# Nanobody mutations at a helical face of RusA

The site on endodeoxyribonuclease RusA posed a problem of mixed chemistry. Its largely helical surface set methionines, alanines and aromatic rings among charged and polar side chains, so a binder had to cover nonpolar patches without stranding polar groups away from water.

Target sequence: MKIVLNGVPPSLNRFAGRKNTWKYRDAKKQWSDAVYMACMAQRPYETLEKAMVRIDYYFPDRRRRDADNYAGKFLHDGLAHAKVIQDDDFAHLCTAVHGHVDRDNPRTEITVMRMVQE

Starting nanobody: EVQLVESGGGLVQPGGSLTLSCAASGFSVSDSIMAWYRQAPGKKRELVAGIVSAGQTAYMDSVKGRFTISRDNAKNSVYLQMNSLRAEDTAVYYCAANPGGDEYYDNFFKYWGQGTLVTVSS

This is the structural model for those sequences.
Amino acid sequence: MKIVLNGVPPSLNRFAGRKNTWKYRDAKKQWSDAVYMACMAQRPYETLEKAMVRIDYYFPDRRRRDADNYAGKFLHDGLAHAKVIQDDDFAHLCTAVHGHVDRDNPRTEITVMRMVQE
Amino acid sequence: EVQLVESGGGLVQPGGSLTLSCAASGFSVSDSIMAWYRQAPGKKRELVAGIVSAGQTAYMDSVKGRFTISRDNAKNSVYLQMNSLRAEDTAVYYCAANPGGDEYYDNFFKYWGQGTLVTVSS
């Protein structure tokens, strides 16, 4: 399954400190809702018990960005809510995040694959 | 009272275009998740397109590049522009809304219109 969203979620460091809790909750809902709707538009699909999720961010510029602030928290929540993956904990999810630059088409690409049993 | 009223359905030839409208009352579309669903005879209702409150859109694969969901917040309305119509697009089209709920269960869309029929036939 492949999902493409316009833009890139905000950096998690923008929500540091307790005064930003409402902005965090709003951003989480916004991006989780977007993932949820994108998944639902691709039904039918089976719920993956164990999944590998690759996230490719295409940023609109070359500013320095720390990968720790783009770990995909909002996107994993949406995948779990849509039942593409069973859960977003380590028992059910392996995830990788890559950063790119695309000035003309900033976007987030999410690829979900069945994880091979060890 | 929440109400969704669809309009714009009809008979159209393959390759033709049609615009569906959904007028909403009792809530603000700008704060809501809005969607178009369709149901063909003998099939399950399926999501065609959706738009979340922040404006991100989603489309089923078979309509990507042909259909466009949009909203007009001033008119409290949602639209589905359908281009390059095919026989398999024949269905009753429903407008659906989640005006502020946070539930992701089977009843994610609480409010539904009565539907508008789109028939694509030569």
């Amino acid at each position: 399954m492949k999902i493409v969203l316009n833009g890139v979620p905000p950096s998690l460091n923008r929500f540091a400190g307790r005064k930003n809790t409402w902005k965090y909750r709003d951003a989480k809902k916004q991006w989780s809702d977007a993932v949820y709707m994108a998944c639902m538009a691709q039904r039918p699909y089976e719920t993956l018990e164990k999944a590998m999720v690759r996230i490719d961010y295409y940023f609109p510029d070359r500013r320095r960005r720390d990968a720790d602030n783009y770990a995909g928290k909002f996107l994993h929540d949406g995948l779990a809510h849509a039942k593409v993956i069973q859960d977003d904990d380590f028992a059910h999810l392996c995830t990788a995040v890559h950063g790119h630059v695309d000035r003309d088409n900033p976007r987030t690409e999410i690829t979900v694959m069945r994880m091979v049993q060890e | 009272e929440v109400q969704l009223v669809e309009s714009g359905g009809g008979l159209v030839q393959p390759g033709g275009s049609l615009t569906l409208s959904c007028a909403a009352s009792g809530f603000s579309v700008s704060d809501s998740i809005m969607a178009w669903y369709r149901q063909a005879p003998g099939k399950k209702r399926e999501l065609v397109a959706g738009i979340v409150s922040a404006g991100q859109t989603a489309y089923m694969d078979s309509v990507k590049g042909r259909f466009t969901i949009s909203r007009d917040n001033a008119k409290n309305s949602v639209y589905l522009q359908m281009n390059s119509l095919r026989a398999e697009d024949t269905a009753v089209y429903y407008c659906a809304a989640n005006p502020g709920g946070d539930e992701y269960y089977d009843n994610f869309f609480k409010y539904w219109g009565q539907g508008t029929l789109v028939t694509v036939s030569s």

Every statement about binding here rests on a prediction, and the structures too were computed rather than measured. Numbering runs sequentially along each chain and follows no antibody scheme. Each round mutated the best nanobody so far, called the reference, and was compared with it.

## 1. Y59H, Y104L and Y105D

What Y59H, Y104L and Y105D produced was weaker predicted binding. In CDR3, Y104 had hydrogen-bonded to target D33 and rested against Y36 and H81, while binder Y105 and Y59 had only grazed target Y36 and A41, respectively. The variant could not be placed reliably, and with three tyrosines removed together, no single loss could be blamed.

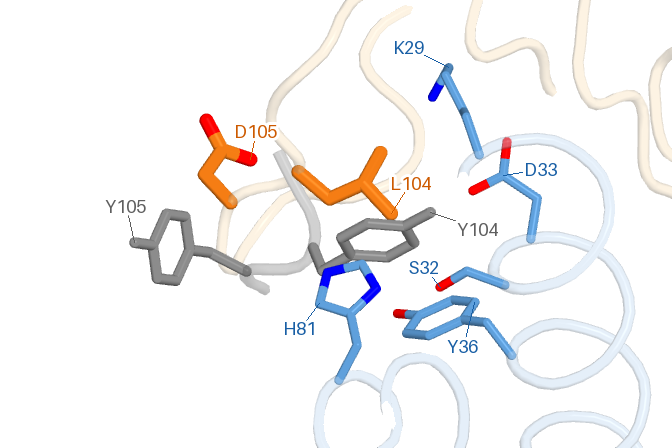
Y104L and Y105D near target D33, Y36 and H81, with old side chains gray, new ones orange and target residues blue. In every panel, a dashed line is a polar contact in that particular model; the text goes by what most predictions agree on, which may be fewer bonds.

## 2. Q56L and E103S

Against the reference, the Q56L and E103S variant lost on predicted affinity. Q56 in CDR2 had lain against target N6 and A34 and hydrogen-bonded to the N6 backbone, whereas E103 in CDR3 had no steady partner. The pair removed an amide and a negative charge, but no dependable pose emerged to show which mattered.

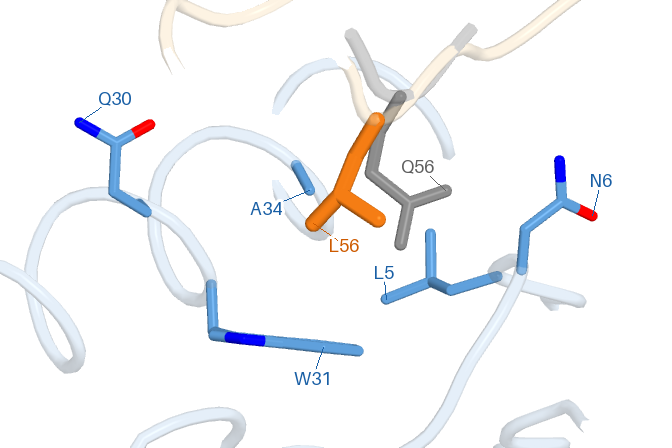
Q56L beside target L5, N6, W31 and A34.

## 3. D102E

My guess from the prediction was that D102E left binding essentially unchanged. The CDR3 aspartate had only brushed target K29, and the longer glutamate kept the charge without finding a lasting contact. The starting design remained the reference.

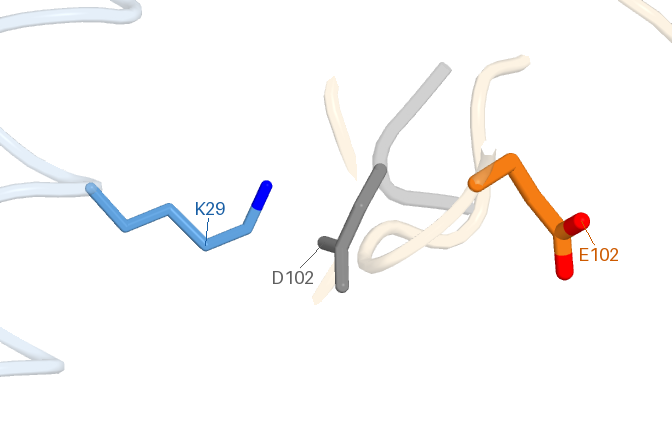
D102E and target K29.

## 4. Y104D

With Y104D, the binder was expected to bind more tightly, and this variant became the reference. The tyrosine's contacts with target D33, Y36 and H81 disappeared, and the aspartate made no steady ones of its own. However, neighbouring binder Y105 now lay against target Y36 and hydrogen-bonded to H81, while binder Q56 reached target L5. Removing one bulky ring may have let the next one settle against the helix.

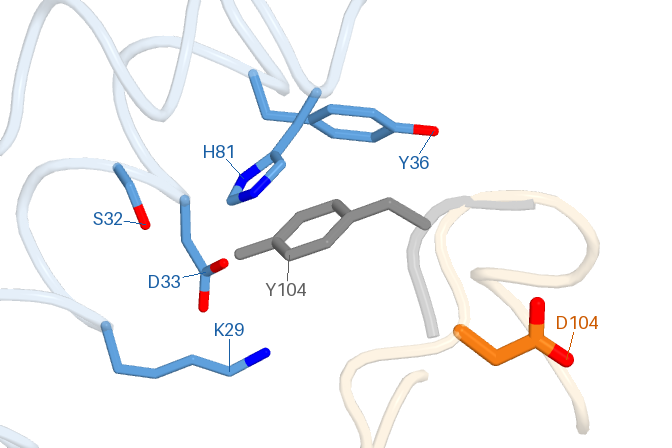
Y104D near target D33, Y36 and H81.

## 5. Y59T and D106P

Y59T and D106P produced much weaker predicted binding. Both original contacts had been marginal, binder Y59 with target A41 and binder D106 with target K83, so they did not explain why the variant lacked a credible pose. Proline restricts the backbone and might have distorted CDR3, though its effect was not separated from that of Y59T.

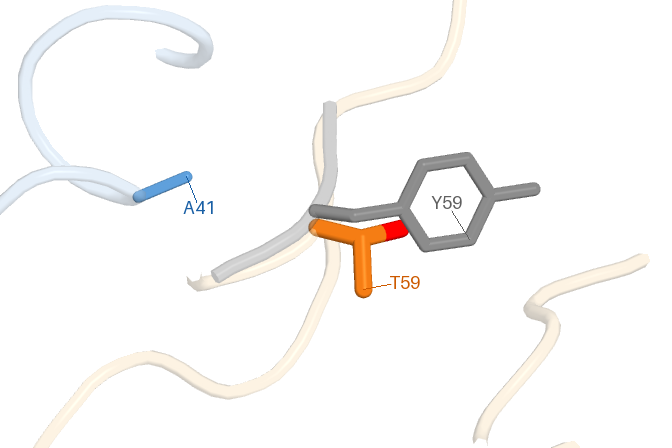
Y59T and target A41.

## 6. P99V and F108L

The P99V and F108L variant beat the reference on predicted affinity, and both mutations were carried forward. CDR3 position 99 had no steady target contact before or after, and leucine at 108 met target Y36 as phenylalanine had. Binder Y105 lost its hydrogen bond to target H81. These contacts did not account for the gain.

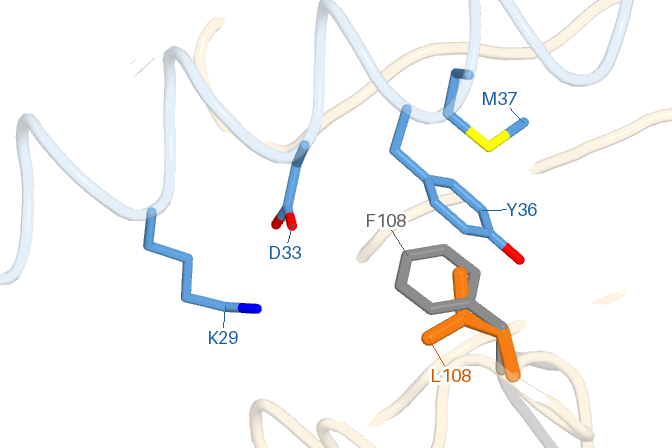
F108L near target D33, Y36 and M37.

## 7. A58W

My reading of the prediction was that A58W greatly weakened binding. The alanine's methyl group in CDR2 had sat against target M37 and A38, and the tryptophan variant found no convincing placement. The chains probably approached too closely here to admit an indole ring, however well its hydrophobicity suited the patch.

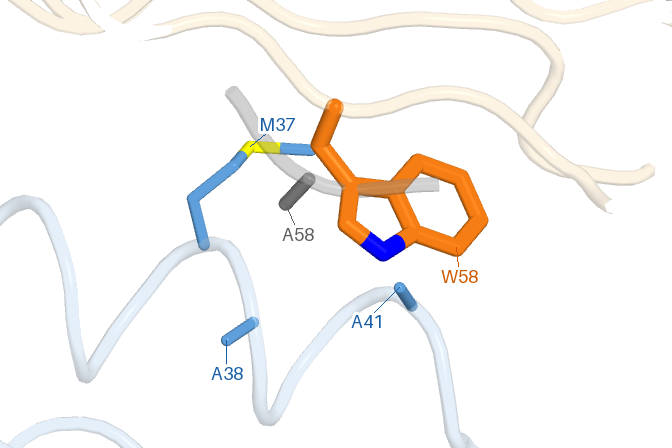
A58W beside target M37, A38 and A41.

## 8. A54S, Y59F and L108F

With A54S, Y59F and L108F, the binder was expected to bind about as tightly, so the reference stood. Each position kept its partner: 54 against target Q30, 59 lightly on target A41 and 108 against target Y36. Binder Y105 exchanged a hydrogen bond to target D33 for one to H81. These modest changes in shape appeared to be tolerated as a set.

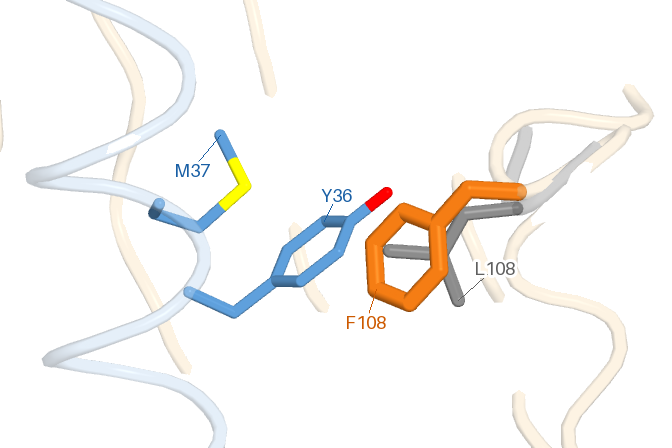
L108F beside target Y36 and M37.

## 9. A54D

What A54D produced was far weaker modelled binding. The CDR2 alanine had rested against target Q30, and the aspartate variant had no trustworthy pose. Since serine had been accommodated in round 8, the likely difficulty was the extra bulk or the cost of stripping water from a charged group.

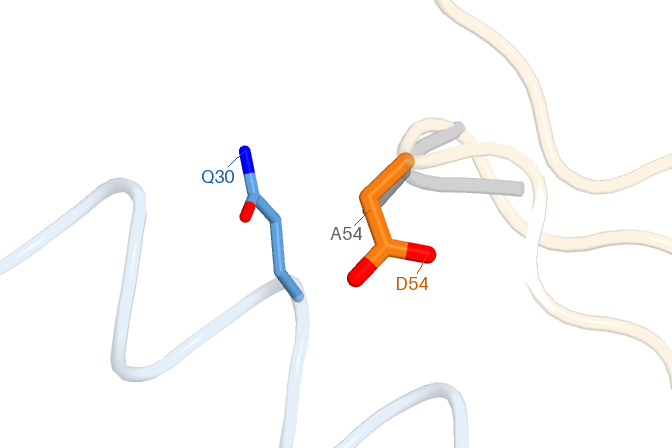
A54D near target Q30, with the variant laid onto the earlier design's pose.

## 10. Q56Y and L108Y

Against the reference, the Q56Y and L108Y variant lost heavily on predicted affinity. Tyrosine at 56 kept target L5 and A34 and added A38, but gave up N6 and its backbone hydrogen bond. Tyrosine at 108 kept target Y36 and gained a hydrogen bond to D33. Either ring might have fitted poorly, and a new hydrogen bond need not repay the water it displaces.

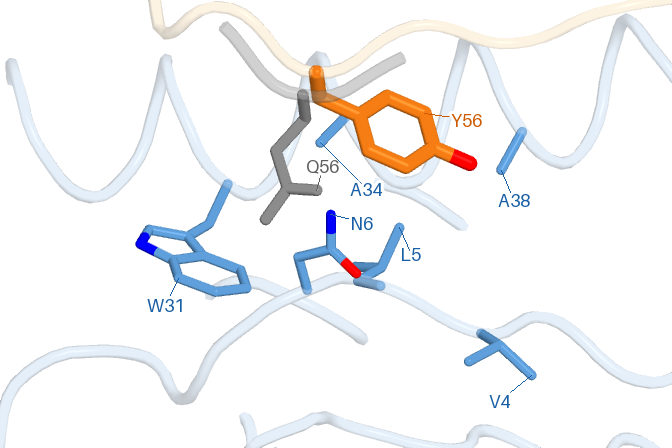
Q56Y among target L5, N6, A34 and A38.

## 11. Y105R

My guess from the model was that Y105R sharply weakened binding. This CDR3 tyrosine had hydrogen-bonded to target D33, lain against target Y36 and H81, and made a backbone hydrogen bond with Y36. Arginine could in principle pair with the aspartate, yet no reliable complex emerged, suggesting that a flexible cation could not replace the phenol ring.

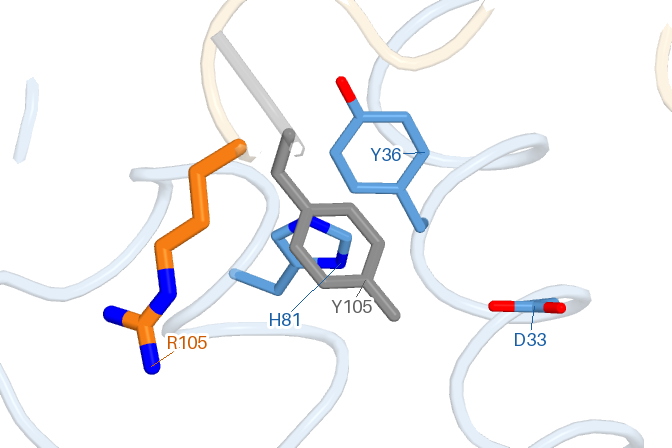
Y105R beside target D33, Y36 and H81.

## 12. Y105V

With Y105V, the binder was expected to bind far less tightly. Its position on the target became uncertain. Valine was nonpolar but had no hydroxyl for target D33, and it was probably too short to span target Y36 and H81 as the tyrosine had.

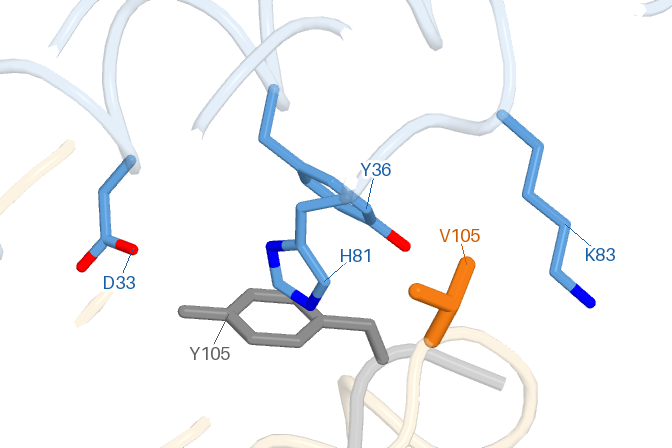
Y105V near target D33, Y36, H81 and K83.

## 13. V52D and G101D

V52D and G101D produced much weaker computed binding. V52 in CDR2 had covered target D33, A34 and M37, while G101 in CDR3 had skimmed target K29. The variant could not be positioned with confidence. A carboxylate beside target D33 and a nonpolar patch was a plausible cause, although replacing the flexible glycine could also have contributed.

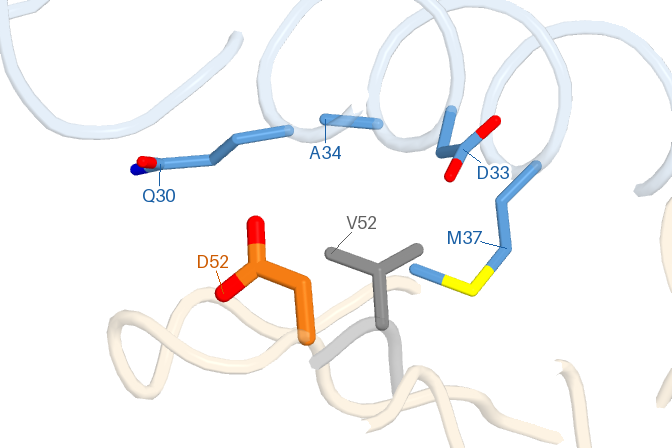
V52D near target D33, A34 and M37.

## 14. Q56L, G100N and L108F

The Q56L, G100N and L108F variant won on predicted affinity and became the reference. Leucine at 56 left target L5 and N6 for W31 while keeping A34, a suitable setting for a hydrocarbon side chain. The restored F108 met target D33 as well as Y36, and position 100 still had no steady partner.

Elsewhere, binder S53 and A54 gained backbone hydrogen bonds with target Q30, and framework M60 reached target A41. Binder L47 lost target M40, and binder V52 and F109 lost target M37. No single mutation could take the credit. Q56L had also appeared in the losing pair of round 2, so the accompanying residues evidently mattered.

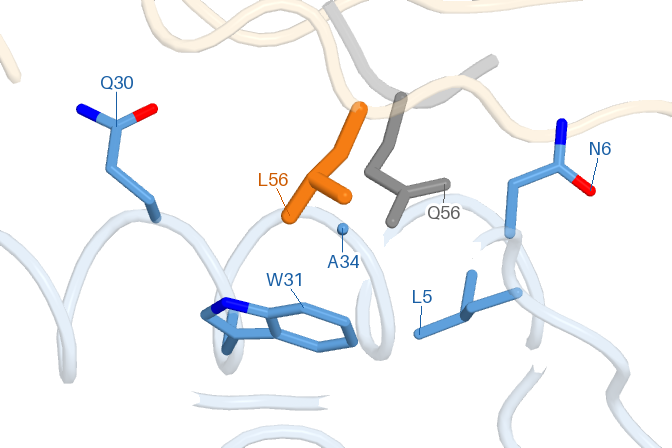
Q56L among target L5, N6, W31 and A34.

## 15. L56E, D102R and D106G

My reading of the model was that L56E, D102R and D106G weakened binding. The nanobody adopted a different pose, with position 56 moving from target W31 and A34 to A41. Position 102 lost its faint contact with target K29, and 106 traded a salt bridge with target K83 for a backbone hydrogen bond with W31. Charging a nonpolar contact and removing an ion pair could each have disfavored the earlier arrangement.

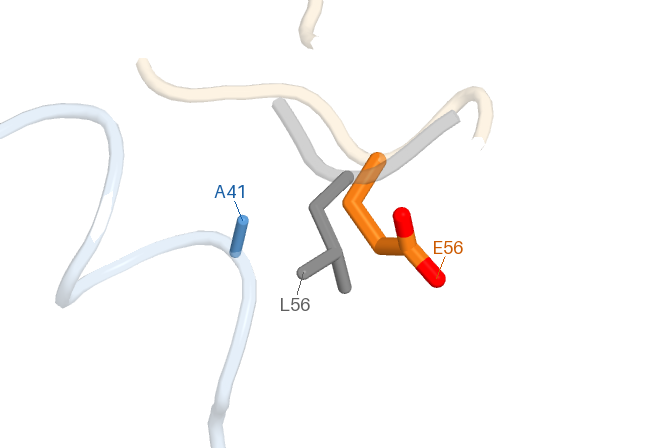
L56E and target A41, with the old binder laid onto the new pose.

## 16. S53R, Y105G and F108V

With S53R, Y105G and F108V, the binder was expected to bind much less tightly. S53 in CDR2 had hydrogen-bonded to target Q30, and the two CDR3 rings had together engaged target D33, Y36 and H81. No clear pose remained. Losing Y105 might have sufficed, given rounds 11 and 12, so little could be inferred about the other mutations.

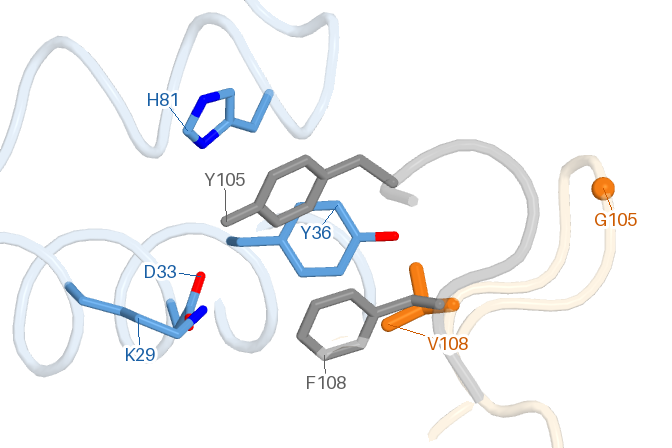
Y105G and F108V near target D33, Y36 and H81, with the variant laid onto the earlier design's pose.

## 17. S53G and Y105F

What S53G and Y105F produced was far weaker predicted binding. Phenylalanine preserved the contacts with target Y36 and H81, glycine kept the backbone hydrogen bond with target Q30, and binder L47 regained target M40. Missing were two hydroxyls and their hydrogen bonds, from 53 to target Q30 and from 105 to target D33. At least one probably mattered, though glycine might also have loosened CDR2.

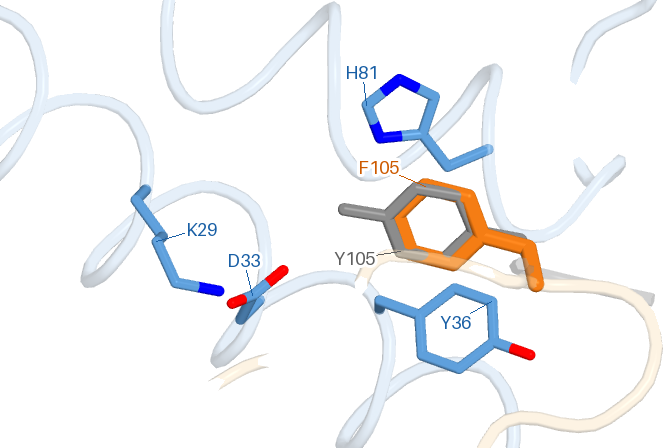
Y105F beside target D33, Y36 and H81.

## 18. G50Y, S53H and Y105S

Against the reference, the G50Y, S53H and Y105S variant lost badly on predicted affinity. In CDR2, G50 had just reached target M37 and S53 had bonded to target Q30, so larger residues may have crowded the helix. Serine at 105 offered a hydroxyl without the ring that had carried one to target D33. With no reliable pose, these explanations remained tentative.

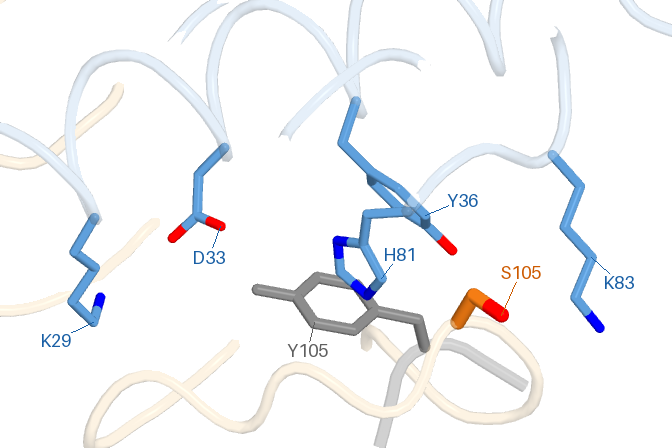
Y105S near target D33, Y36 and H81.

## 19. V52L and L56H

My guess from the prediction was that V52L and L56H left binding about the same, and neither was kept. Leucine at 52 added target M37 to D33 and A34, while histidine at 56 retained target W31 and A34 and hydrogen-bonded to the N6 backbone. Binder L47 gained target M40, and binder F108 and F109 gained target M37. These additions may have been offset as binder S53 lost its backbone bond with target Q30 and binder M60 left target A41.

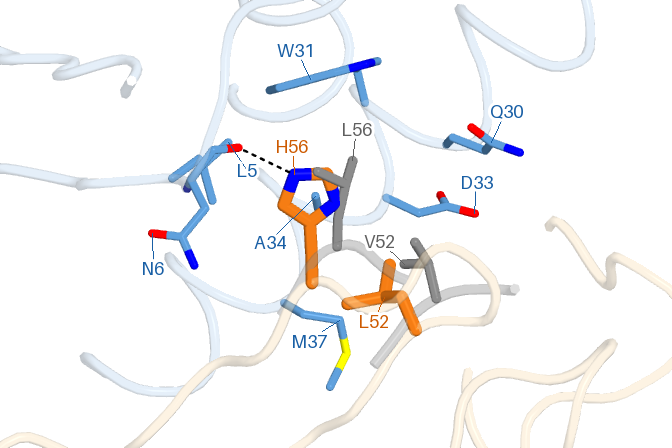
V52L and L56H among target N6, W31, D33, A34 and M37.

## The best design and what RusA favored

The best design came from round 14 and differed from the start by Q56L, P99V, G100N and Y104D. It ranked far above the start in predicted binding, with moderate confidence in its modelled interface.

Final sequence: EVQLVESGGGLVQPGGSLTLSCAASGFSVSDSIMAWYRQAPGKKRELVAGIVSAGLTAYMDSVKGRFTISRDNAKNSVYLQMNSLRAEDTAVYYCAANVNGDEDYDNFFKYWGQGTLVTVSS

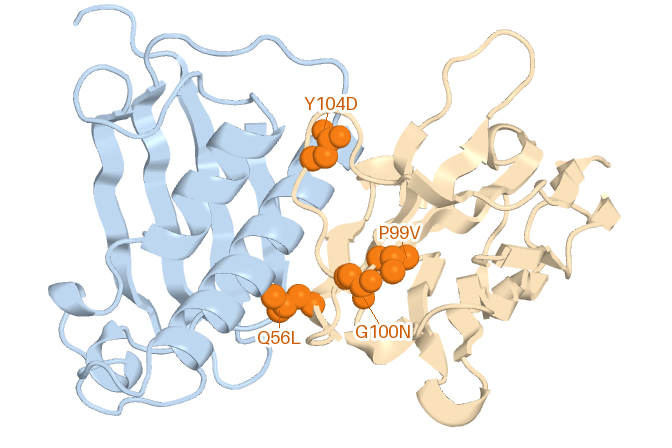
The whole final complex, with the target pale blue, the binder pale orange and side chains that differ from the start as orange spheres.

The predictions most clearly favored tyrosine at binder position 105, with its ring against target Y36 and H81 and its hydroxyl at D33. Beside it, they preferred aspartate to tyrosine at 104 and accepted phenylalanine or leucine at 108. Binder E103 and D106 formed salt bridges with target K29 and K83 in the final model, although neither was tested alone.

In CDR2, the favored designs had valine or leucine at 52, serine at 53 for target Q30, a small neutral residue at 54, and leucine or histidine at 56 against target W31 and A34. Alanine at 58 joined binder I33 and L47 around target M37. The predictions argued against bulk at 58, aspartate at 54 and replacement of Y105, and, less directly, against acidic residues at 52 and 56.